Designing a nanobody against a BrnT family toxin

This site on a bacterial BrnT family toxin mixes greasy side chains on β-strands with charged ones, mostly acidic, on the strands, loops and helices. A binder has to cover the nonpolar surface while compensating any charged group that it pulls away from water.

Target sequence: MSAEFDPKKDAANIKKHGVSLAEGDGVLNDPLALTVEDVAAEGEQRFVTIGMNTFGSLMVVIHTPRGRGSRVISARKADPTEKRDYEKNV

Starting nanobody (VHH): QWQLVESGGGLVQAGGSLRLSCTASGFALSNFDNGWYRQTAGNEREWVAFILRNDFRLYADSVKGRFTISRDNAKNTVYLQMNSLKPEDTAVYYCAAGYMGPSKASWGQGTPVTVSS

Folding the sequences together gives this model.
Amino acid sequence: MSAEFDPKKDAANIKKHGVSLAEGDGVLNDPLALTVEDVAAEGEQRFVTIGMNTFGSLMVVIHTPRGRGSRVISARKADPTEKRDYEKNV
Amino acid sequence: QWQLVESGGGLVQAGGSLRLSCTASGFALSNFDNGWYRQTAGNEREWVAFILRNDFRLYADSVKGRFTISRDNAKNTVYLQMNSLKPEDTAVYYCAAGYMGPSKASWGQGTPVTVSS
């Protein structure tokens, strides 16, 4: 399933994190990705996923279901602690 | 039947530390993803840190490098070590255990944290 994103949120994400939300698309397709639900989200469900993107970078993305796919609303590179945890699981 | 009890909140000066605890009864925390959340008045609760069933940990950007989540399965307790506290960390802190039911996770009553400048 492919991910979508809002151009306005993409601009905000680039300003905040230095990466485009498009870099998060490969993350949701990583078979080793780990996902947790943000149970505080009101209305539409929200999930946090860590996984490898198509460029081999480990990313943390926040996303919400949309139709049969997902909408990425935030993306950032994983920090060293998160990388170590991910590497222990692979 | 399931209960989560938060503790460890209080008043602390900026730069200080607190350790929050969340003890579960009626179920084993290790069977679920666990998380700490926080809420200020008039705002949505926001996630702070997660610890997944395989001990994978995730942090919100605002707390990375300052907060550490951990779990003690023998005590059925999840912890949030909060260091280098800032006034913007002032909130009521809640823990939750994730589940796949049709309703949202149950919440404890929360433990207030006030960080004074």

Structures and outcomes here are computed rather than measured, with each effect coming from a comparison of how favorably the modelled interfaces are rated. Numbering runs sequentially along each chain and follows no antibody scheme. Every mutation is in the binder, and each mutant is compared with the parent sequence, the best design up to that point.

1. What happens when D33G removes a side chain from CDR1? Result: Predicted affinity is far lower, and the parent sequence stays. Binder D33 only grazes target V36, yet the mutant has no reliably modelled binding position. So slight a contact does not explain the loss, though glycine's flexibility may unsettle the loop.

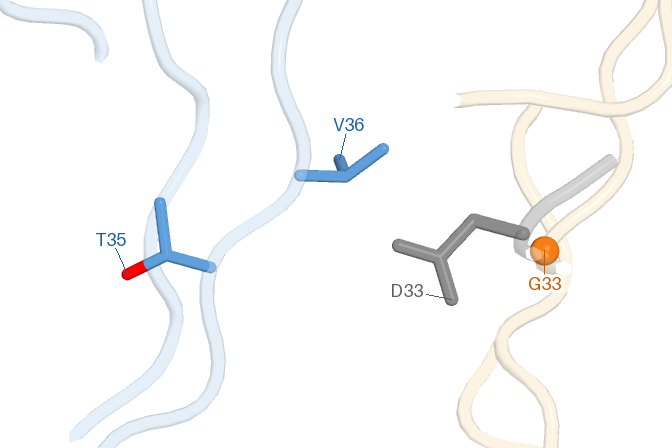
D33G near target T35 and V36, with the old side chain in gray, the new residue in orange and target residues in blue. Only one of the repeated predictions is pictured each time, with dashes for its possible hydrogen bonds; some don't hold up in repeat predictions, and the text doesn't count them.

2. How does K104I, which trades a charge for a branched hydrocarbon in CDR3, fare? Result: The mutant has far lower predicted affinity and is set aside. Binder K104 donates a hydrogen bond to the backbone of target A41. Isoleucine's side chain cannot do this, which may be why the modelled complex becomes uncertain.

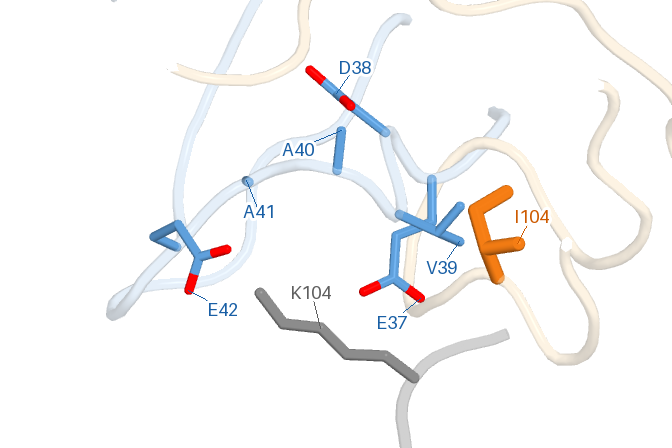
K104I laid onto the earlier design's pose, beside target E37 through E42.

3. What follows from shrinking a CDR2 side chain with F56V? Result: Predicted affinity is far higher, and this mutant becomes the parent sequence. The phenylalanine lies against target L34, I50, E82, D85 and Y86, whereas valine keeps L34 and D85. Binder L52 now reaches target L34, and the backbone of binder Y59 bonds to target E82, although binder L58 leaves target V60. The ring may have been too bulky to let CDR2 settle.

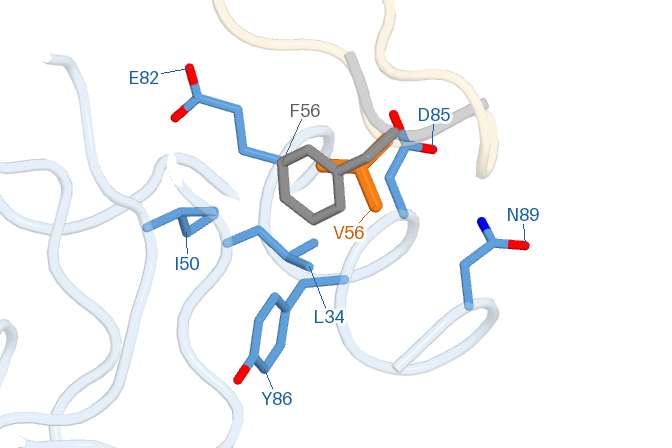
F56V among target L34, I50, E82, D85, Y86 and N89.

4. Does N54F, putting a ring in place of a CDR2 amide, make a difference? Result: Predicted affinity is about the same, so N54 stays. The asparagine rests on target N89, while phenylalanine also touches target L34 and bonds to N89 through its backbone. Elsewhere, binder M100 meets target F47, but binder D61 stops packing against target H17, and binder K104 loses its salt bridge to target E37 and its contact with V39. Gains and losses plausibly cancel.

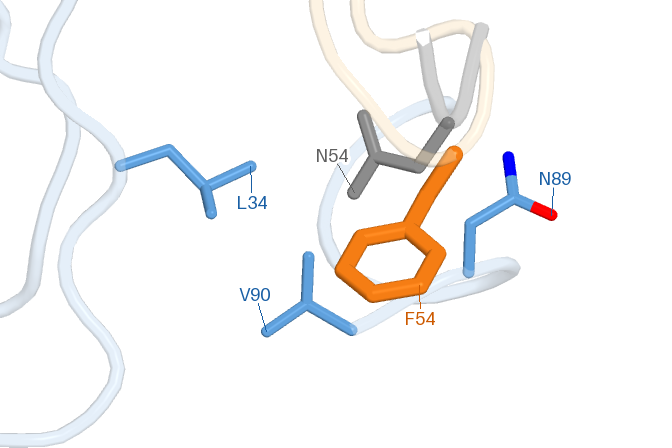
N54F beside target L34, N89 and V90.

5. What does the larger side chain of L29F do in CDR1? Result: It gives far lower predicted affinity and is dropped. Neither residue makes lasting contact with the target, although binder K104 slips off target V39. The contacts leave the size of the effect unexplained; the ring may disturb the nanobody's own packing.

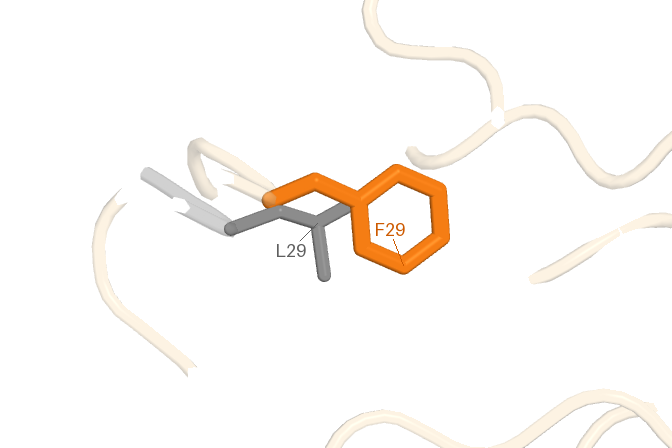
L29F, with no target residue close enough to be drawn.

6. Can methionine stand in for the CDR3 lysine, as K104M? Result: Predicted affinity is lower, and lysine is retained. In this parent sequence, K104 lies along target E37 and V39 and forms a salt bridge with E37. The mutant docks differently, its methionine just brushing target R68. A long, flexible chain apparently does not suffice without the charged tip.

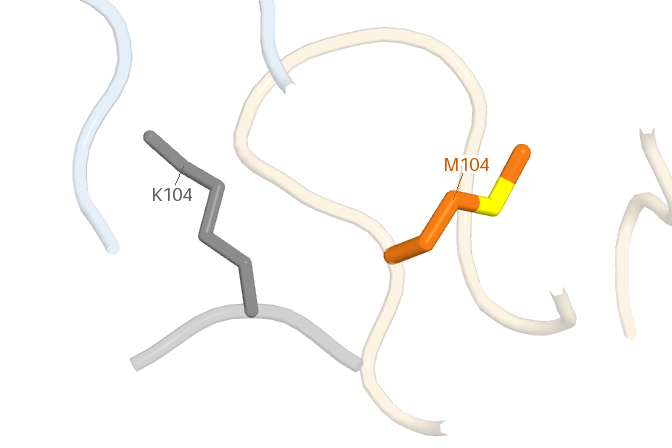
K104M with the old binder laid onto the new pose and no target residue close enough to be drawn.

7. What is the effect of exchanging a CDR2 ring for an amide with Y59Q? Result: Predicted affinity is essentially unchanged, and Y59 stays. Both residues hydrogen-bond to target R76 and E82 through their backbone, which probably explains why the ring is dispensable. Binder Y99 gains a hydrogen bond to target E37, while binder K64 stops packing against target R76.

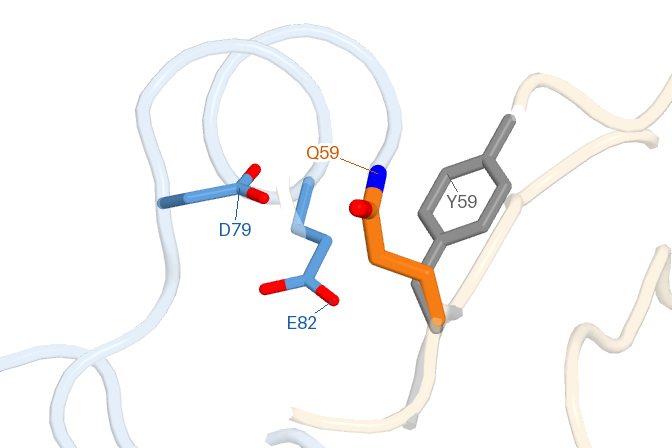
Y59Q near target D79 and E82.

8. How do R57Q and Y59T act together in CDR2? Result: The pair has far lower predicted affinity and is not kept. Binder R57 holds target D85 by a backbone hydrogen bond and a salt bridge, and the Y59 backbone bonds to target R76 and E82. The mutant cannot be placed with confidence. Losing the salt bridge is a plausible cause, but threonine's share cannot be separated out.

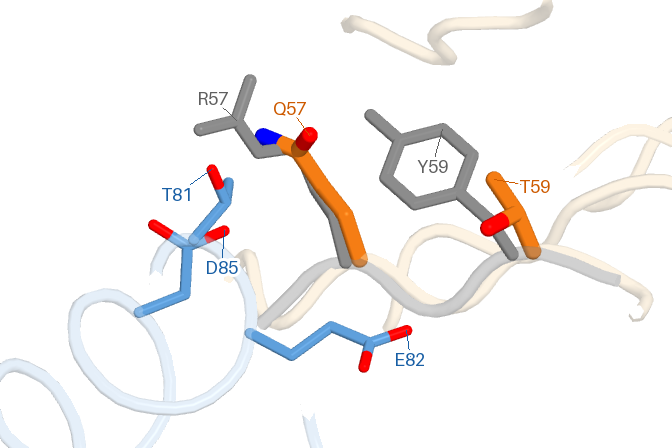
R57Q and Y59T beside target T81, E82 and D85.

9. What if L58N makes a CDR2 side chain polar at similar size? Result: Predicted affinity is much lower, so leucine remains. L58 nestles against target I50 and E82, and with asparagine no dependable complex emerges. Burying an amide beside isoleucine would likely cost its bonds to water without replacing them.

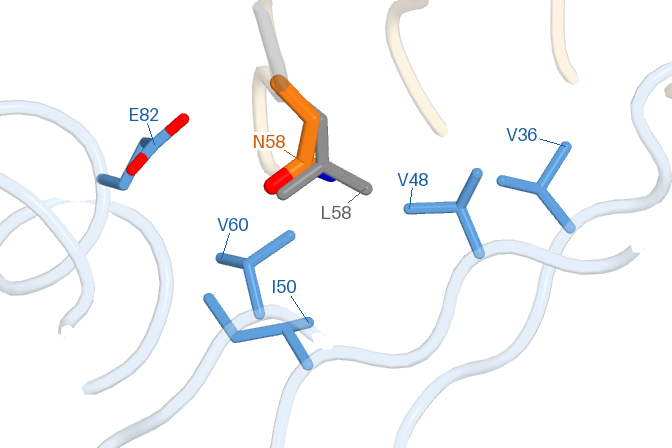
L58N laid onto the earlier design's pose, with target V36, V48, I50, V60 and E82.

10. Where does a mutant with F50M and V56L, both in CDR2, stand? Result: Its predicted affinity is lower, and the parent sequence holds. Binder F50 covers target V36, D38 and V48, and methionine gives up V48. Leucine at 56 keeps target D85 but trades L34 for I50 and Y86. Binder L52 also loses target L34, while binder Y99 gains a hydrogen bond to target E37. Either the missing ring or the added bulk could be responsible.

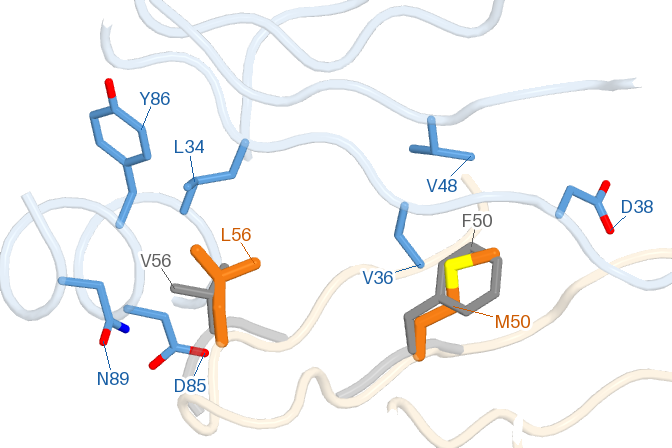
F50M and V56L with target L34, V36, D38, V48, D85 and Y86.

11. How does CDR2 respond to V56Y? Result: Predicted affinity is far lower, and valine stays. V56 fits against target L34 and D85, whereas the tyrosine mutant has no trustworthy placement. Together with the phenylalanine comparison, this suggests too little room for an aromatic ring.

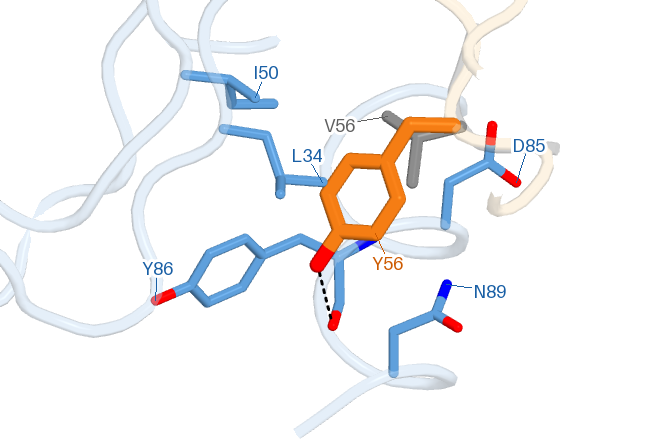
V56Y among target L34, I50, D85, Y86 and N89.

12. What does D33G do now that the parent sequence carries V56? Result: Once again predicted affinity is far lower, and the mutation is discarded. Binder D33 here rests against target V36, and glycine leaves the docking uncertain. The same outcome in both backgrounds suggests that aspartate supports local packing or the shape of CDR1.

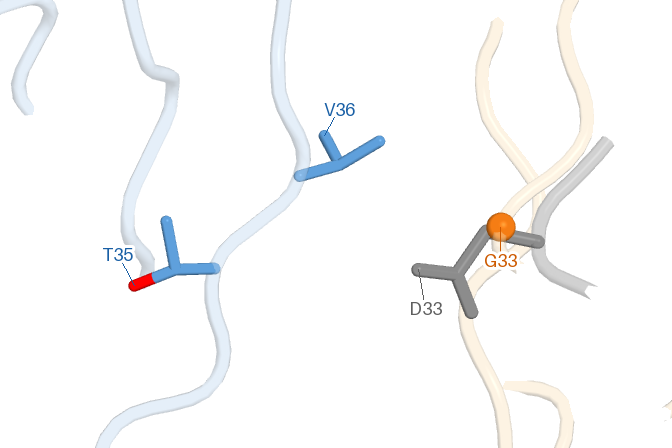
D33G beside target T35 and V36.

13. Does it matter if CDR3 carries a polar ring, through K104Y? Result: Predicted affinity is far lower, so K104 remains. The lysine's packing on target E37 and V39 and its salt bridge disappear, and the nanobody sits differently, with tyrosine finding no consistent partner. Isoleucine, methionine and tyrosine all lack the positive charge, making that the likely common cause.

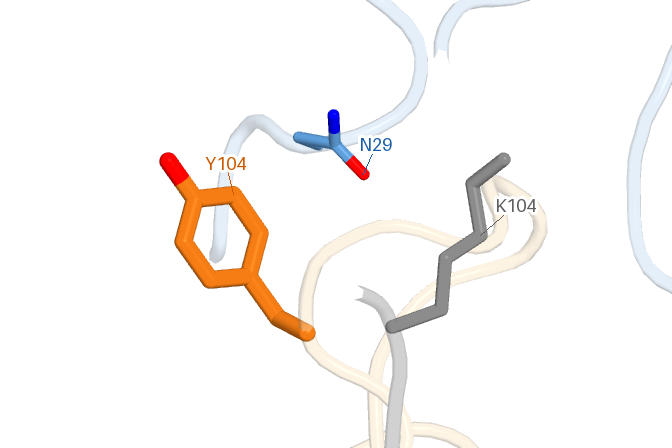
K104Y with the old binder laid onto the new pose, near target N29.

14. What comes of adding a side chain to CDR3 with G98I? Result: Predicted affinity is higher, and the mutation joins the parent sequence. Glycine scarcely reaches target V39, but isoleucine presses against it, probably filling a nonpolar gap. In the binder's framework, Y37 gains a hydrogen bond to target D38, while D61 loses its packing on target H17.

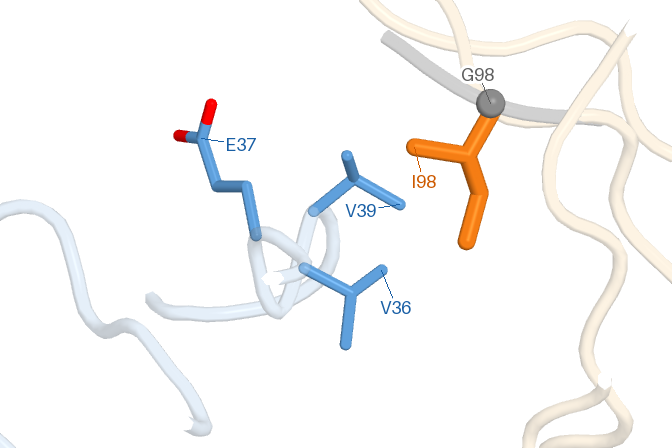
G98I beside target V36, E37 and V39.

15. How does D33K in CDR1 combine with I98V in CDR3? Result: Far lower predicted affinity rules out the pair. Binder D33 and I98 lie against target V36 and V39 respectively, and the mutant yields no convincing arrangement on the target. The glycine mutants cast suspicion on the charge reversal at 33, but the shorter valine may also contribute.

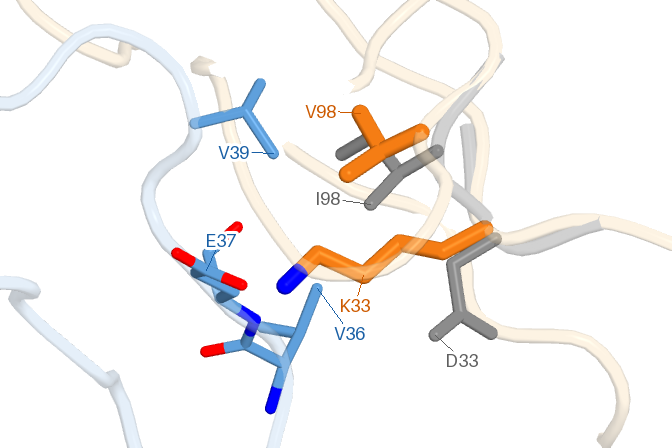
D33K and I98V laid onto the earlier design's pose, with target V36, E37 and V39.

16. What about F50Y in CDR2 with I98L in CDR3? Result: Predicted affinity holds about level, and neither is adopted. Tyrosine keeps the contact with target V36 and leucine the one with target V39, as might be expected of similar side chains. Binder D33 and L52 lose target V36, and binder W107 loses target A40, at no evident net cost.

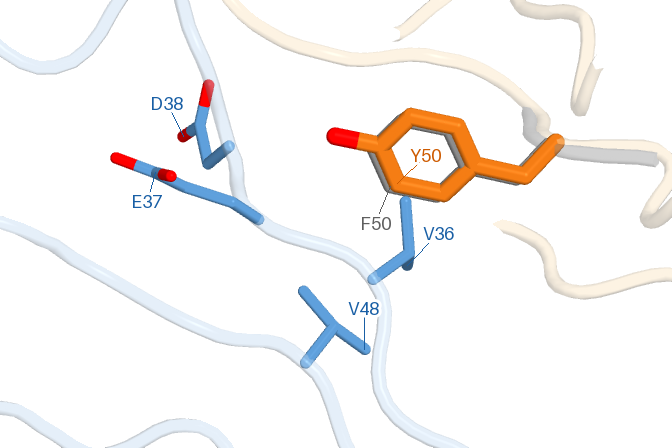
F50Y near target V36, E37, D38 and V48.

17. What do L52F and Y59K do together in CDR2? Result: Predicted affinity is higher, and both are carried forward. Binder L52 touches target L34 and V36, and phenylalanine extends this to T35 and I50. K59 preserves the backbone bonds to target R76 and E82 and adds a salt bridge with target D79. Binder L58 gains contact with target E82, while binder K64 stops packing against target R76. Broader packing and the new charge pair may both help, but neither is tested alone.

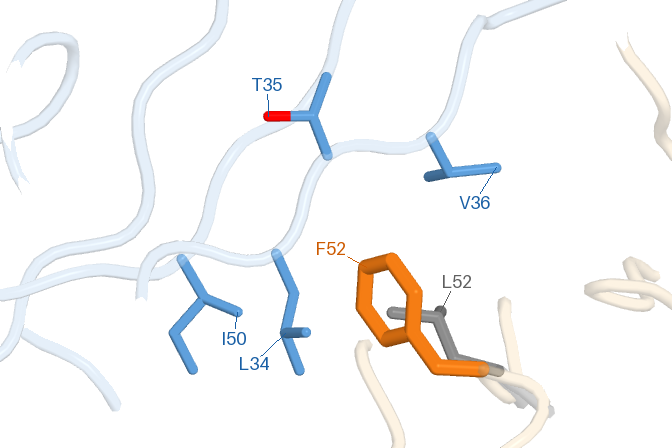
L52F against target L34, T35, V36 and I50.

The best design overall carries L52F, F56V, Y59K and G98I. Its predicted affinity is far higher than that of the starting nanobody, and its interface is modelled with confidence.

Final sequence: QWQLVESGGGLVQAGGSLRLSCTASGFALSNFDNGWYRQTAGNEREWVAFIFRNDVRLKADSVKGRFTISRDNAKNTVYLQMNSLKPEDTAVYYCAAIYMGPSKASWGQGTPVTVSS

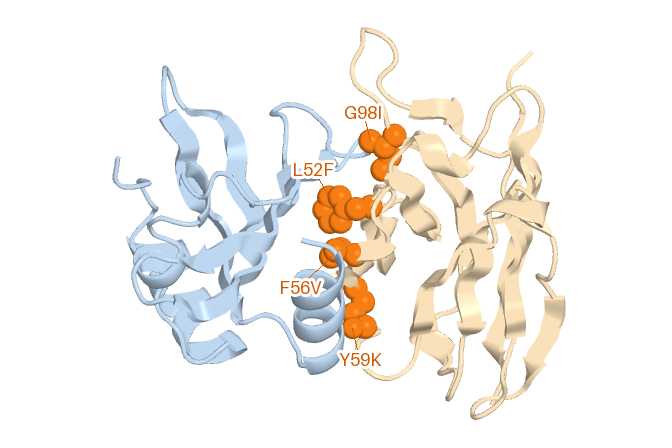
The whole final complex, with the target pale blue, the binder pale orange and side chains that differ from the start as orange spheres.

Against this target, the predictions favor a closely fitted nonpolar CDR2. Binder F50, F52, V56 and L58 cover target L34, V36, V48 and I50, with rings suiting 50 and 52, a compact side chain suiting 56, and a hydrophobic one suiting 58. An aliphatic residue such as isoleucine at binder 98 joins framework Y37 and W107 around target V39.

Around this core, the favored design pairs opposite charges: binder K104 with target E37, binder R57 with target D85, binder K59 with target D79, and binder D61 with target K16 and R76. The case is clearest for K104, since R57Q and Y59K come only in pairs of mutations and D61 is never varied. The predictions also favor keeping binder D33 and L29, despite their modest or absent target contacts, and avoiding aromatic bulk at 56, a polar amide at 58 and uncharged replacements at 104.